# Nanobody substitutions at a helical surface of CbpM

The target was the chaperone modulatory protein CbpM from Acetobacteraceae: MITLETLCMRIGNVPQDEVLGWIDSDWLRPEGGRGHYLFREIDEARARLILELRDDMGINTEGMPVVLSLLDQLYAARRQMLRLREAISVPRENELRSRLRALLASTQD

The starting binder was a nanobody of 118 residues: EVKLVESGGGLVQPGGSLRLSCAASGFLKSLLIMGWYRQTPGKQRDLVADIDLFGLAIVGDSVKGRFTISRDNTKNTVYLQMNSLKPEDTAVYYCAARYVLSGPPDYWGQGTQVTVSS

The two are predicted to dock like this:
């Protein structure tokens, strides 16, 4: 885990106040609390994504929470679908499992 | 706009190991789902493994337990660790990337040859 100061330097010398604003807006959810935030690798990746959405795609402050929410929901659904696919791949054959396996195969490539 | 640069292929003996690397650059590279496909002459490219931006991996059945995919988001680089290599793993390995959760990749690397001599 890394500190706020280290994170800001690693993602391109972003001002600490800006990242604190992201946390206050719930765009980024590190561990710890104000003055003592700790960032995992996944938090650093999210911070880099926020910068790319802002700088490459031009997402403004009003749009950012919508985009991040949609991405989070989309990937949460993907995780659940992959877990379901793994659960029904156990060789206990029945009609429902066979139909679900076929449907999930047609949506995953 | 998106570029994929592969490295790490080569010749290896059966039972040996190789590690492939693929670095992404360009538009929204942090959002890419990245992975590896392989192709033998006359066949379609087959998924070997891919990994999303949150580290969730899908690994093909024929290589499950032998190949591991990982991702370093600070370098926008994915790695394919290939262990216990077999002659049937001989192929051109392509890095591939997409933004969408399903469907074929949008971007392809140049391909790197992996040869497992028997």
């Amino acid at each position: 885990m890394i500190t706020l100061e280290t994170l800001c330097m690693r993602i391109g010398n972003v001002p600490q106040d800006e990242v604190l604003g992201w946390i206050d807006s719930d765009w980024l959810r590190p561990e710890g609390g104000r003055g003592h935030y700790l960032f995992r690798e996944i938090d650093e990746a999210r911070a880099r994504l926020i910068l790319e959405l802002r700088d490459d795609m031009g997402i403004n402050t009003e749009g950012m929470p919508v985009v991040l929410s949609l991405l989070d929901q989309l990937y949460a659904a993907r995780r659940q679908m992959l877990r379901l696919r793994e659960a029904i791949s156990v060789p206990r054959e029945n009609e429902l499992r066979s139909r679900l396996r076929a449907l999930l195969a047609s949506t995953q490539d | 706009e998106v570029k994929l640069v592969e490295s790490g292929g080569g010749l290896v003996q059966p039972g040996g190991s190789l590690r492939l690397s693929c670095a992404a650059s360009g538009f929204l590279k942090s959002l890419l789902i990245m992975g590896w496909y392989r192709q033998t002459p006359g066949k379609q490219r087959d998924l070997v493994a891919d990994i999303d931006l949150f580290g969730l991996a899908i690994v093909g059945d024929s290589v499950k337990g032998r190949f591991t995919i990982s991702r370093d988001n600070t370098k926008n680089t994915v790695y394919l660790q290939m262990n216990s290599l077999k002659p049937e793993d001989t192929a051109v390995y392509y890095c591939a990337a997409r933004y969408v959760l399903s469907g074929p990749p949008d971007y392809w690397g140049q391909g790197t040859q992996v040869t497992v001599s028997s």

The site lay on CbpM helices, with an acidic edge at E52 and D56, a hydrophobic stretch including I42, L49, L71 and Y75, and a basic side around R78. The nanobody's CDR1 met the acidic edge, while CDR2 and CDR3 converged on target Y75 and R78. Numbering is sequential along each chain and follows no antibody scheme.

All structures and binding effects here are model predictions, and experiments might show something different. Each trial was compared with the template, the best design up to that point.

## Trial 1: L to S at position 53

In CDR2, L53 rested against target Y75. Serine was predicted to impair binding severely, and the starting design remained the template. The variant could not be placed reliably, so loss of hydrophobic contact with the ring was only a possible explanation in this background.

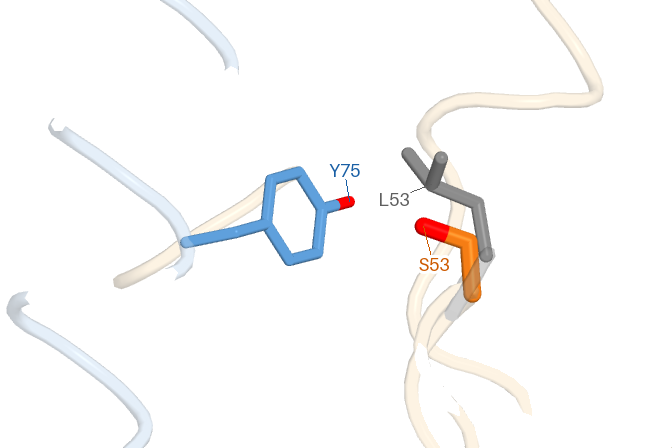
L to S at position 53 near target Y75, with the old side chain gray, the new one orange and target residues blue. In every panel, a dashed line is a polar contact in that particular model; the text counts only contacts that most of the models share.

## Trial 2: V to I at position 100

V100 in CDR3 had no consistent contact with the target. With isoleucine, computed binding went up, and this variant became the template.

I100 lay against target L74, Y75 and R78, while the neighboring binder L101 gave up its contacts with the latter two. Binder I33 also reached target R78, and the backbone of binder L31 gained a hydrogen bond to target Y75. The extra carbon probably let position 100 fill space that valine could not reach.

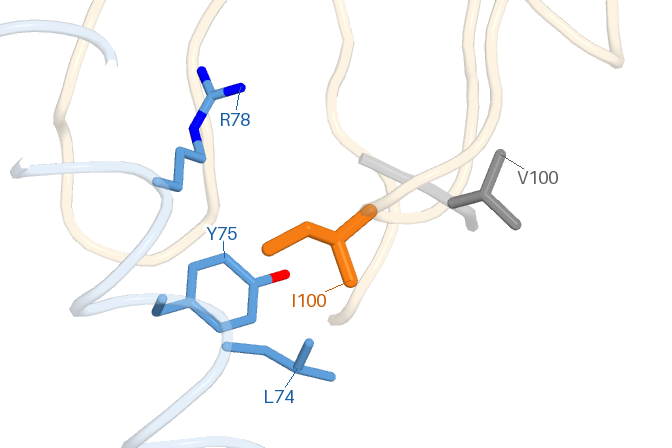
V to I at position 100, with target L74, Y75 and R78.

## Trial 3: G to P at position 26 and L to D at position 28

In CDR1, G26 grazed target D56, while L28 contacted target E52 and M57 and hydrogen-bonded through its backbone to D56. The double variant was predicted to bind far more weakly and was set aside. No dependable pose emerged. Aspartate may have been repelled by the acidic edge, or proline may have distorted the loop, but their effects could not be separated.

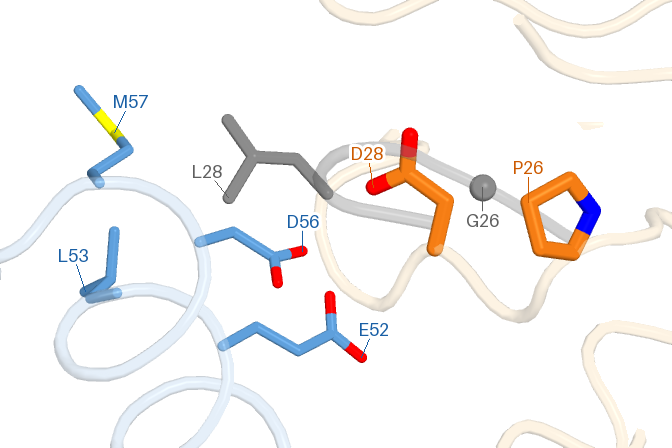
G to P at position 26 and L to D at position 28, laid onto the template's pose, with target E52, L53, D56 and M57.

## Trial 4: L to E at position 28 and I to W at position 33

Binder L28 again started beside target E52, D56 and M57, and I33 in CDR1 leaned on target R78. Together these substitutions were expected to reduce affinity sharply, so the template stood. The binding geometry was uncertain. A carboxylate near the acidic edge and a bulky indole near R78 were both plausible liabilities.

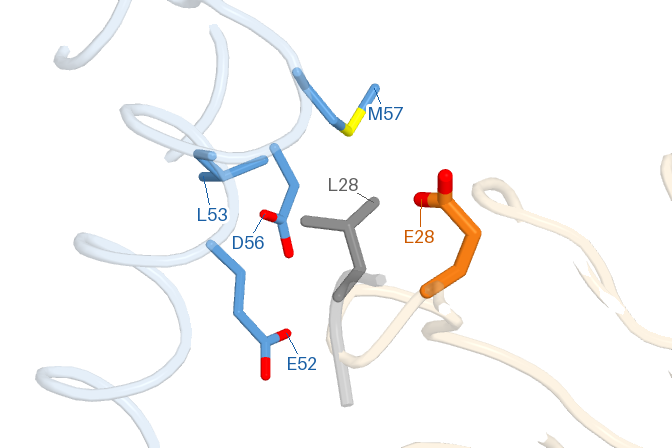
L to E at position 28, with target E52, L53, D56 and M57.

## Trial 5: S to K at position 30

S30 in CDR1 hydrogen-bonded to target E52 through both backbone and hydroxyl. Computed binding fell steeply with lysine, and serine stayed. Although a positive charge might seem suited to glutamate, the variant had no trustworthy placement. The position probably needed a short side chain that could bond at close range.

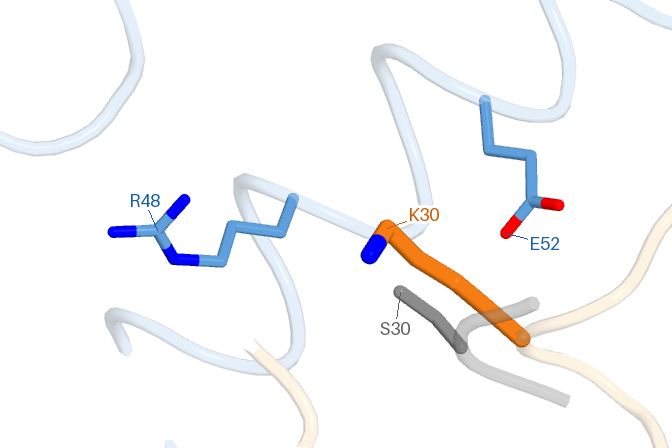
S to K at position 30, with target R48 and E52.

## Trial 6: L to G at position 101

By now L101 in CDR3 lay against target L74 alone. Glycine was predicted to improve binding and was carried forward.

G101 only brushed L74, but contacts shifted elsewhere. Binder D52 settled against target R78, and binder L53 and F54 reached target A45. Binder L31 lost its hydrogen bond to target Y75, binder L53 left that ring, and binder I58 left target L82. Removing a leucine made largely redundant by I100 may have let the loops seat differently.

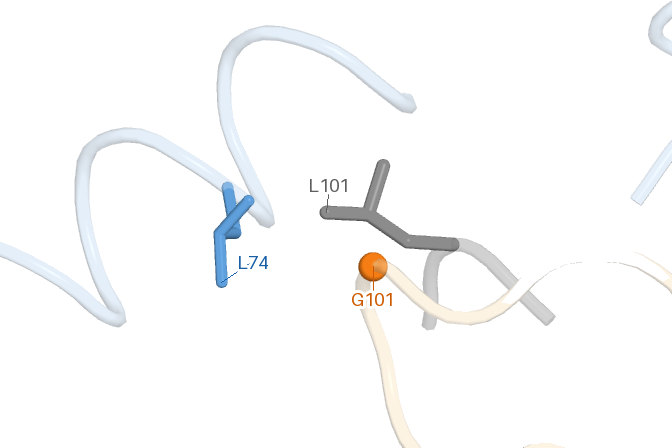
L to G at position 101, with target L74.

## Trial 7: I to Q at position 51

I51 in CDR2 made only glancing contact with target R78. The glutamine variant was predicted to bind more weakly and was dropped. Q51 had no persistent target contact, although binder L53 regained target Y75. The contacts explained little, but isoleucine here often faces the nanobody core and may have supported the loop.

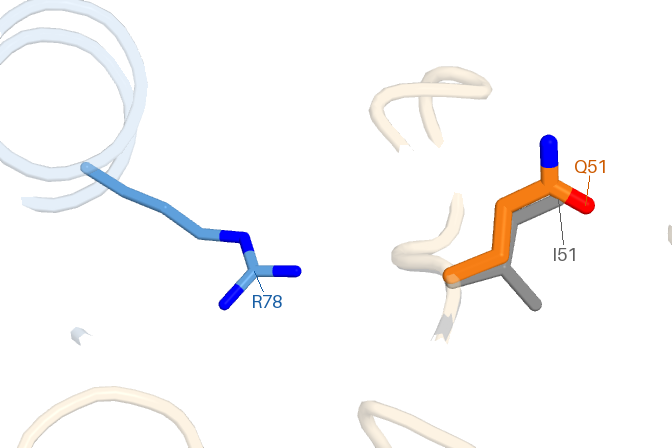
I to Q at position 51, with target R78.

## Trial 8: L to S at position 53 and G to P at position 103

Binder L53 now sat against target A45, and G103 in CDR3 had no regular partner on the target. The pair was expected to enhance affinity and gave the next template.

S53 lightly touched target A45 and Y75, P103 stayed clear of the target, and binder S30 gained contact with target L49. Serine had fared very differently in trial 1. The intervening CDR3 substitutions may have made leucine dispensable, though this trial alone could not exclude a contribution from proline.

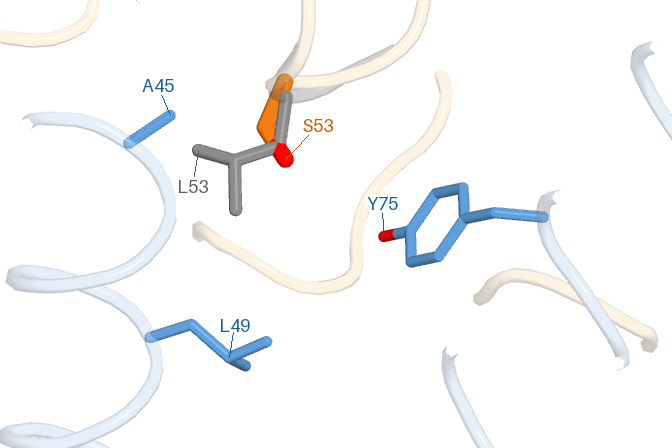
L to S at position 53, with target A45, L49 and Y75.

## Trial 9: K to Y at position 29

K29 in CDR1 held target E52 through a backbone hydrogen bond. Computed binding went down with tyrosine, so lysine was retained. Y29 kept the same bond, leaving no lost contact to blame. Lysine's positive charge may have offered a longer-range attraction to the acidic edge.

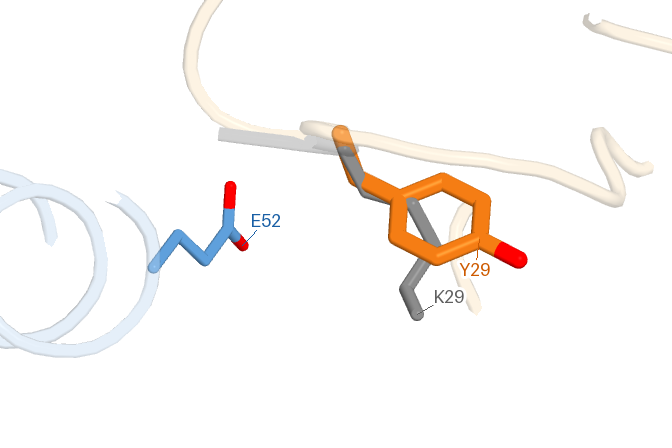
K to Y at position 29, with target E52.

## Trial 10: S to Y at position 53 and F to V at position 54

Binder S53 skimmed target A45 and Y75, while its neighbor F54 nestled among target I42, A45, R46 and Y75. The combination was predicted to impair binding greatly and was not kept.

Y53 contacted target A45, L49 and Y75, and binder K29 gained a salt bridge to target E52, but V54 retained only I42. Losing the phenyl ring's broad coverage was a likely cost, although tyrosine could also have been unfavorable.

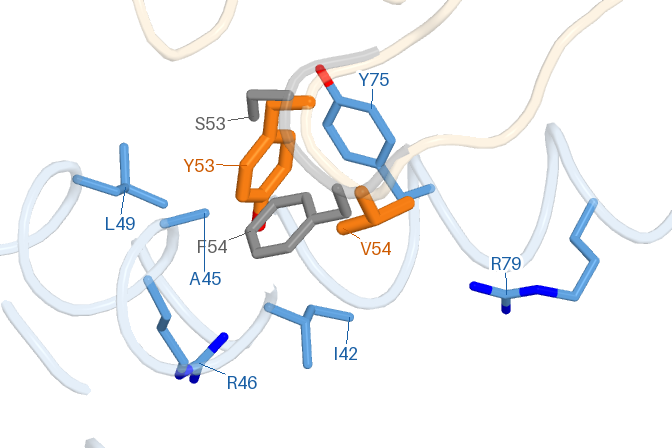
S to Y at position 53 and F to V at position 54, with target I42, A45, R46, L49, Y75 and R79.

## Trial 11: P to G at position 103

Binder P103 made no lasting contact with CbpM. With glycine restored, the nanobody was predicted to bind more tightly and became the template. G103 also stayed off the target, so the reason may have been loop conformation.

This template differed from that of trial 6 only by S53. Serine was therefore favored over leucine once I100 and G101 were present, and needed no help from proline.

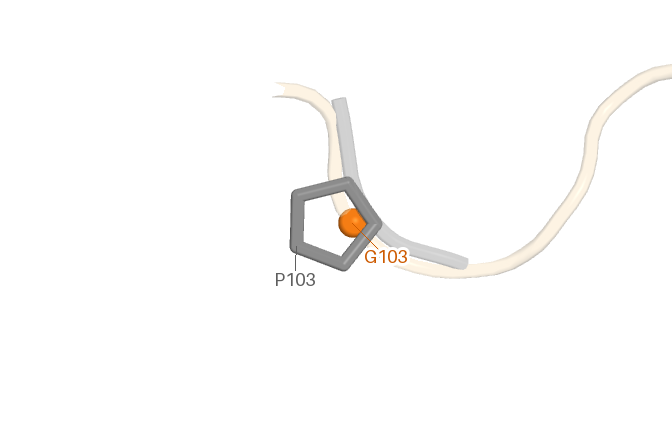
P to G at position 103, with no target residue close enough to be drawn.

## Trial 12: A to V at position 57

A57 in CDR2 lay just within reach of target R78 and L82. Valine left computed binding essentially unchanged, and the template kept alanine. V57 made the same marginal contacts, suggesting that its added methyl groups found little to bury.

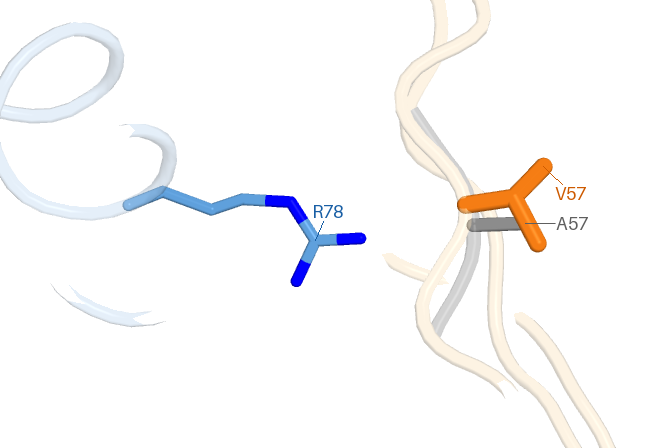
A to V at position 57, with target R78.

## Trial 13: S to N at position 30 and V to E at position 59

Binder S30 touched target L49 and hydrogen-bonded to E52, while V59 in CDR2 grazed target R85. These substitutions were expected to reduce affinity substantially, and neither was adopted.

N30 preserved the hydrogen bonding and pressed against E52, but lost L49. E59 remained at the fringe of R85 without forming a salt bridge. A poor fit for the larger residue at position 30 would agree with trial 5, though it was not isolated here.

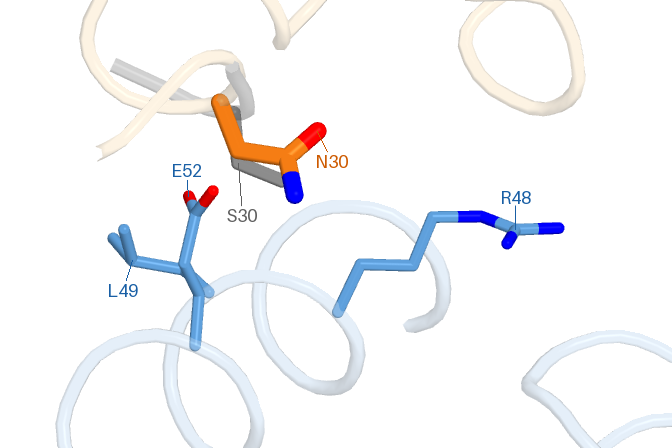
S to N at position 30, with target R48, L49 and E52.

## Trial 14: S to W at position 30 and D to Y at position 50

Binder S30 engaged target L49 and E52, and D50 in CDR2 formed a salt bridge with target R78. Computed binding dropped sharply with the two aromatics, leaving the template in place. The complex could not be modelled with confidence. Crowding at position 30, loss of charge at position 50, or both could have been responsible.

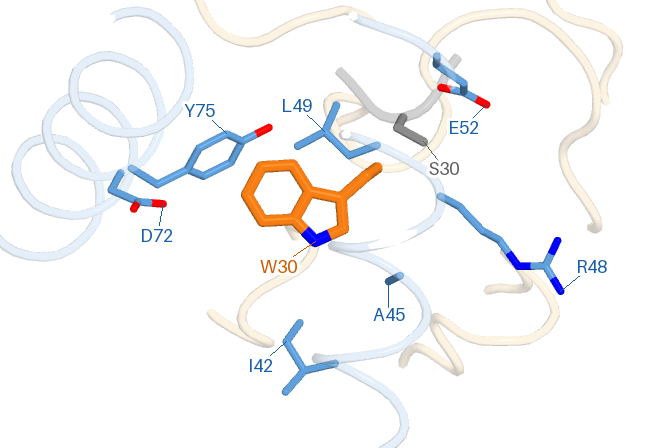
S to W at position 30, with target I42, A45, R48, L49, E52, D72 and Y75.

## Trial 15: I to Q at position 100

Binder I100 fitted against target L74, Y75 and R78. The glutamine variant was predicted to bind much more weakly, so isoleucine stayed.

Q100 kept those neighbors and even added a hydrogen bond to the L74 backbone. Binder K29 gained a salt bridge to target E52, while binder S30 lost target L49. The new bonds probably did not repay the cost of stripping water from an amide in a largely hydrophobic spot.

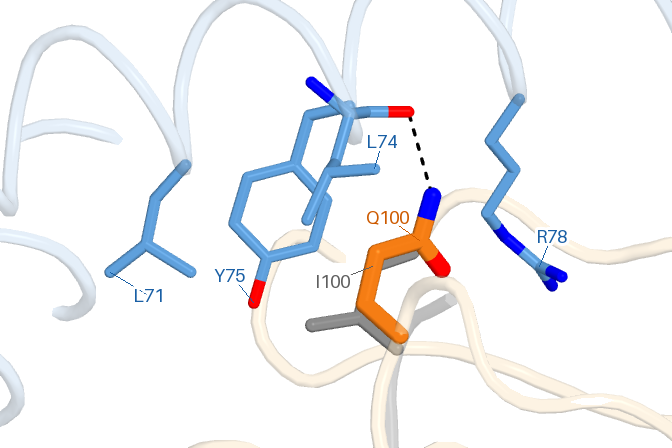
I to Q at position 100, with target L71, L74, Y75 and R78.

## Trial 16: I to E at position 58

I58 in CDR2 lay along target R78 and R85. Predicted binding was about the same with glutamate, and the template was unchanged. E58 formed a salt bridge with R85 and exchanged contact with R78 for target L82. The charge pairing may simply have offset lost hydrophobic contact.

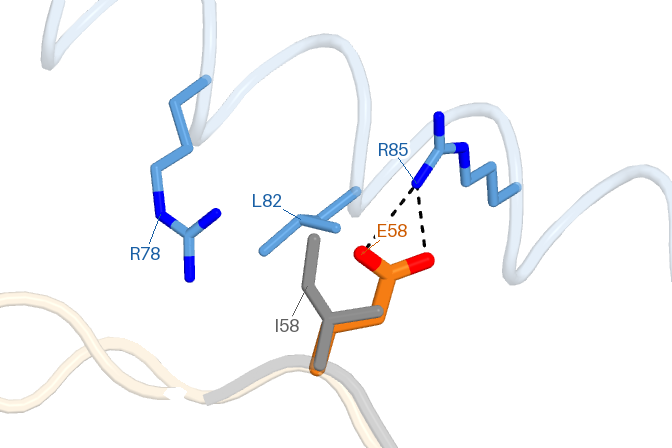
I to E at position 58, with target R78, L82 and R85.

## Trial 17: L to K at position 28

Binder L28 rested on target E52 and M57. Lysine was predicted to impair binding and was not retained.

K28 kept only M57. Binder S30 gained a backbone hydrogen bond to target Y75 and binder L31 reached M57, but binder F27 lost target D56 and framework T74 lost its hydrogen bond to target R48. Leucine's shape apparently positioned CDR1 better than a complementary charge did.

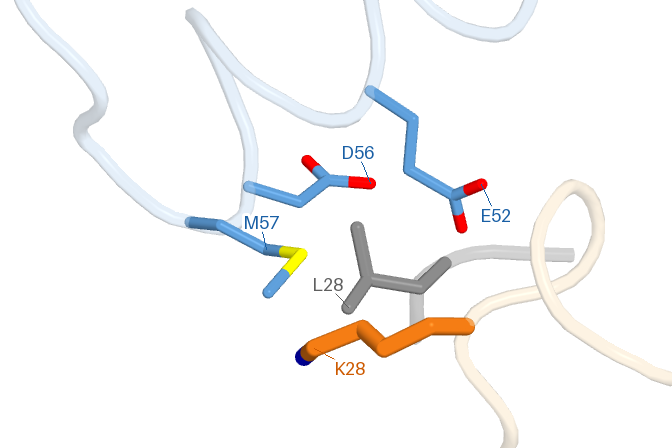
L to K at position 28, with target E52, D56 and M57.

## The final design and what CbpM favors

The highest-ranked variant was the template from trial 11, predicted to bind far more tightly than the start. It carried L to S at position 53, V to I at position 100 and L to G at position 101.

Its sequence was: EVKLVESGGGLVQPGGSLRLSCAASGFLKSLLIMGWYRQTPGKQRDLVADIDSFGLAIVGDSVKGRFTISRDNTKNTVYLQMNSLKPEDTAVYYCAARYIGSGPPDYWGQGTQVTVSS

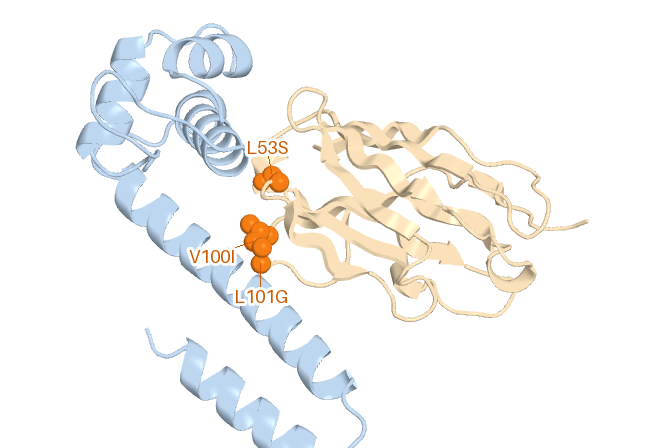
The final complex, with the target pale blue, the binder pale orange and side chains that differ from the start as orange spheres.

At the acidic edge, the predictions favored a binder with hydrophobic L28, positive K29 and small, hydrogen-bonding S30. Across the hydrophobic stretch they favored I100 beside a glycine at 101, with binder L31 and aromatic F54 providing further coverage. On the basic side, binder D50 and D52 paired with target R78, which binder I33, L56 and I58 also contacted. Of these positions, 31, 52 and 56 were never varied, and 33, 50 and 54 changed only in pairs.

Serine at binder position 53 was favored only after CDR3 had changed, while positions 57 and 58 tolerated the substitutions tried. The predictions argued against charge at 28, tyrosine at 29, larger residues at 30, glutamine at 51 or 100, and proline at 103. Overall, they favored side chains of fitting size and hydrophobicity over the mere addition of hydrogen bonds or salt bridges.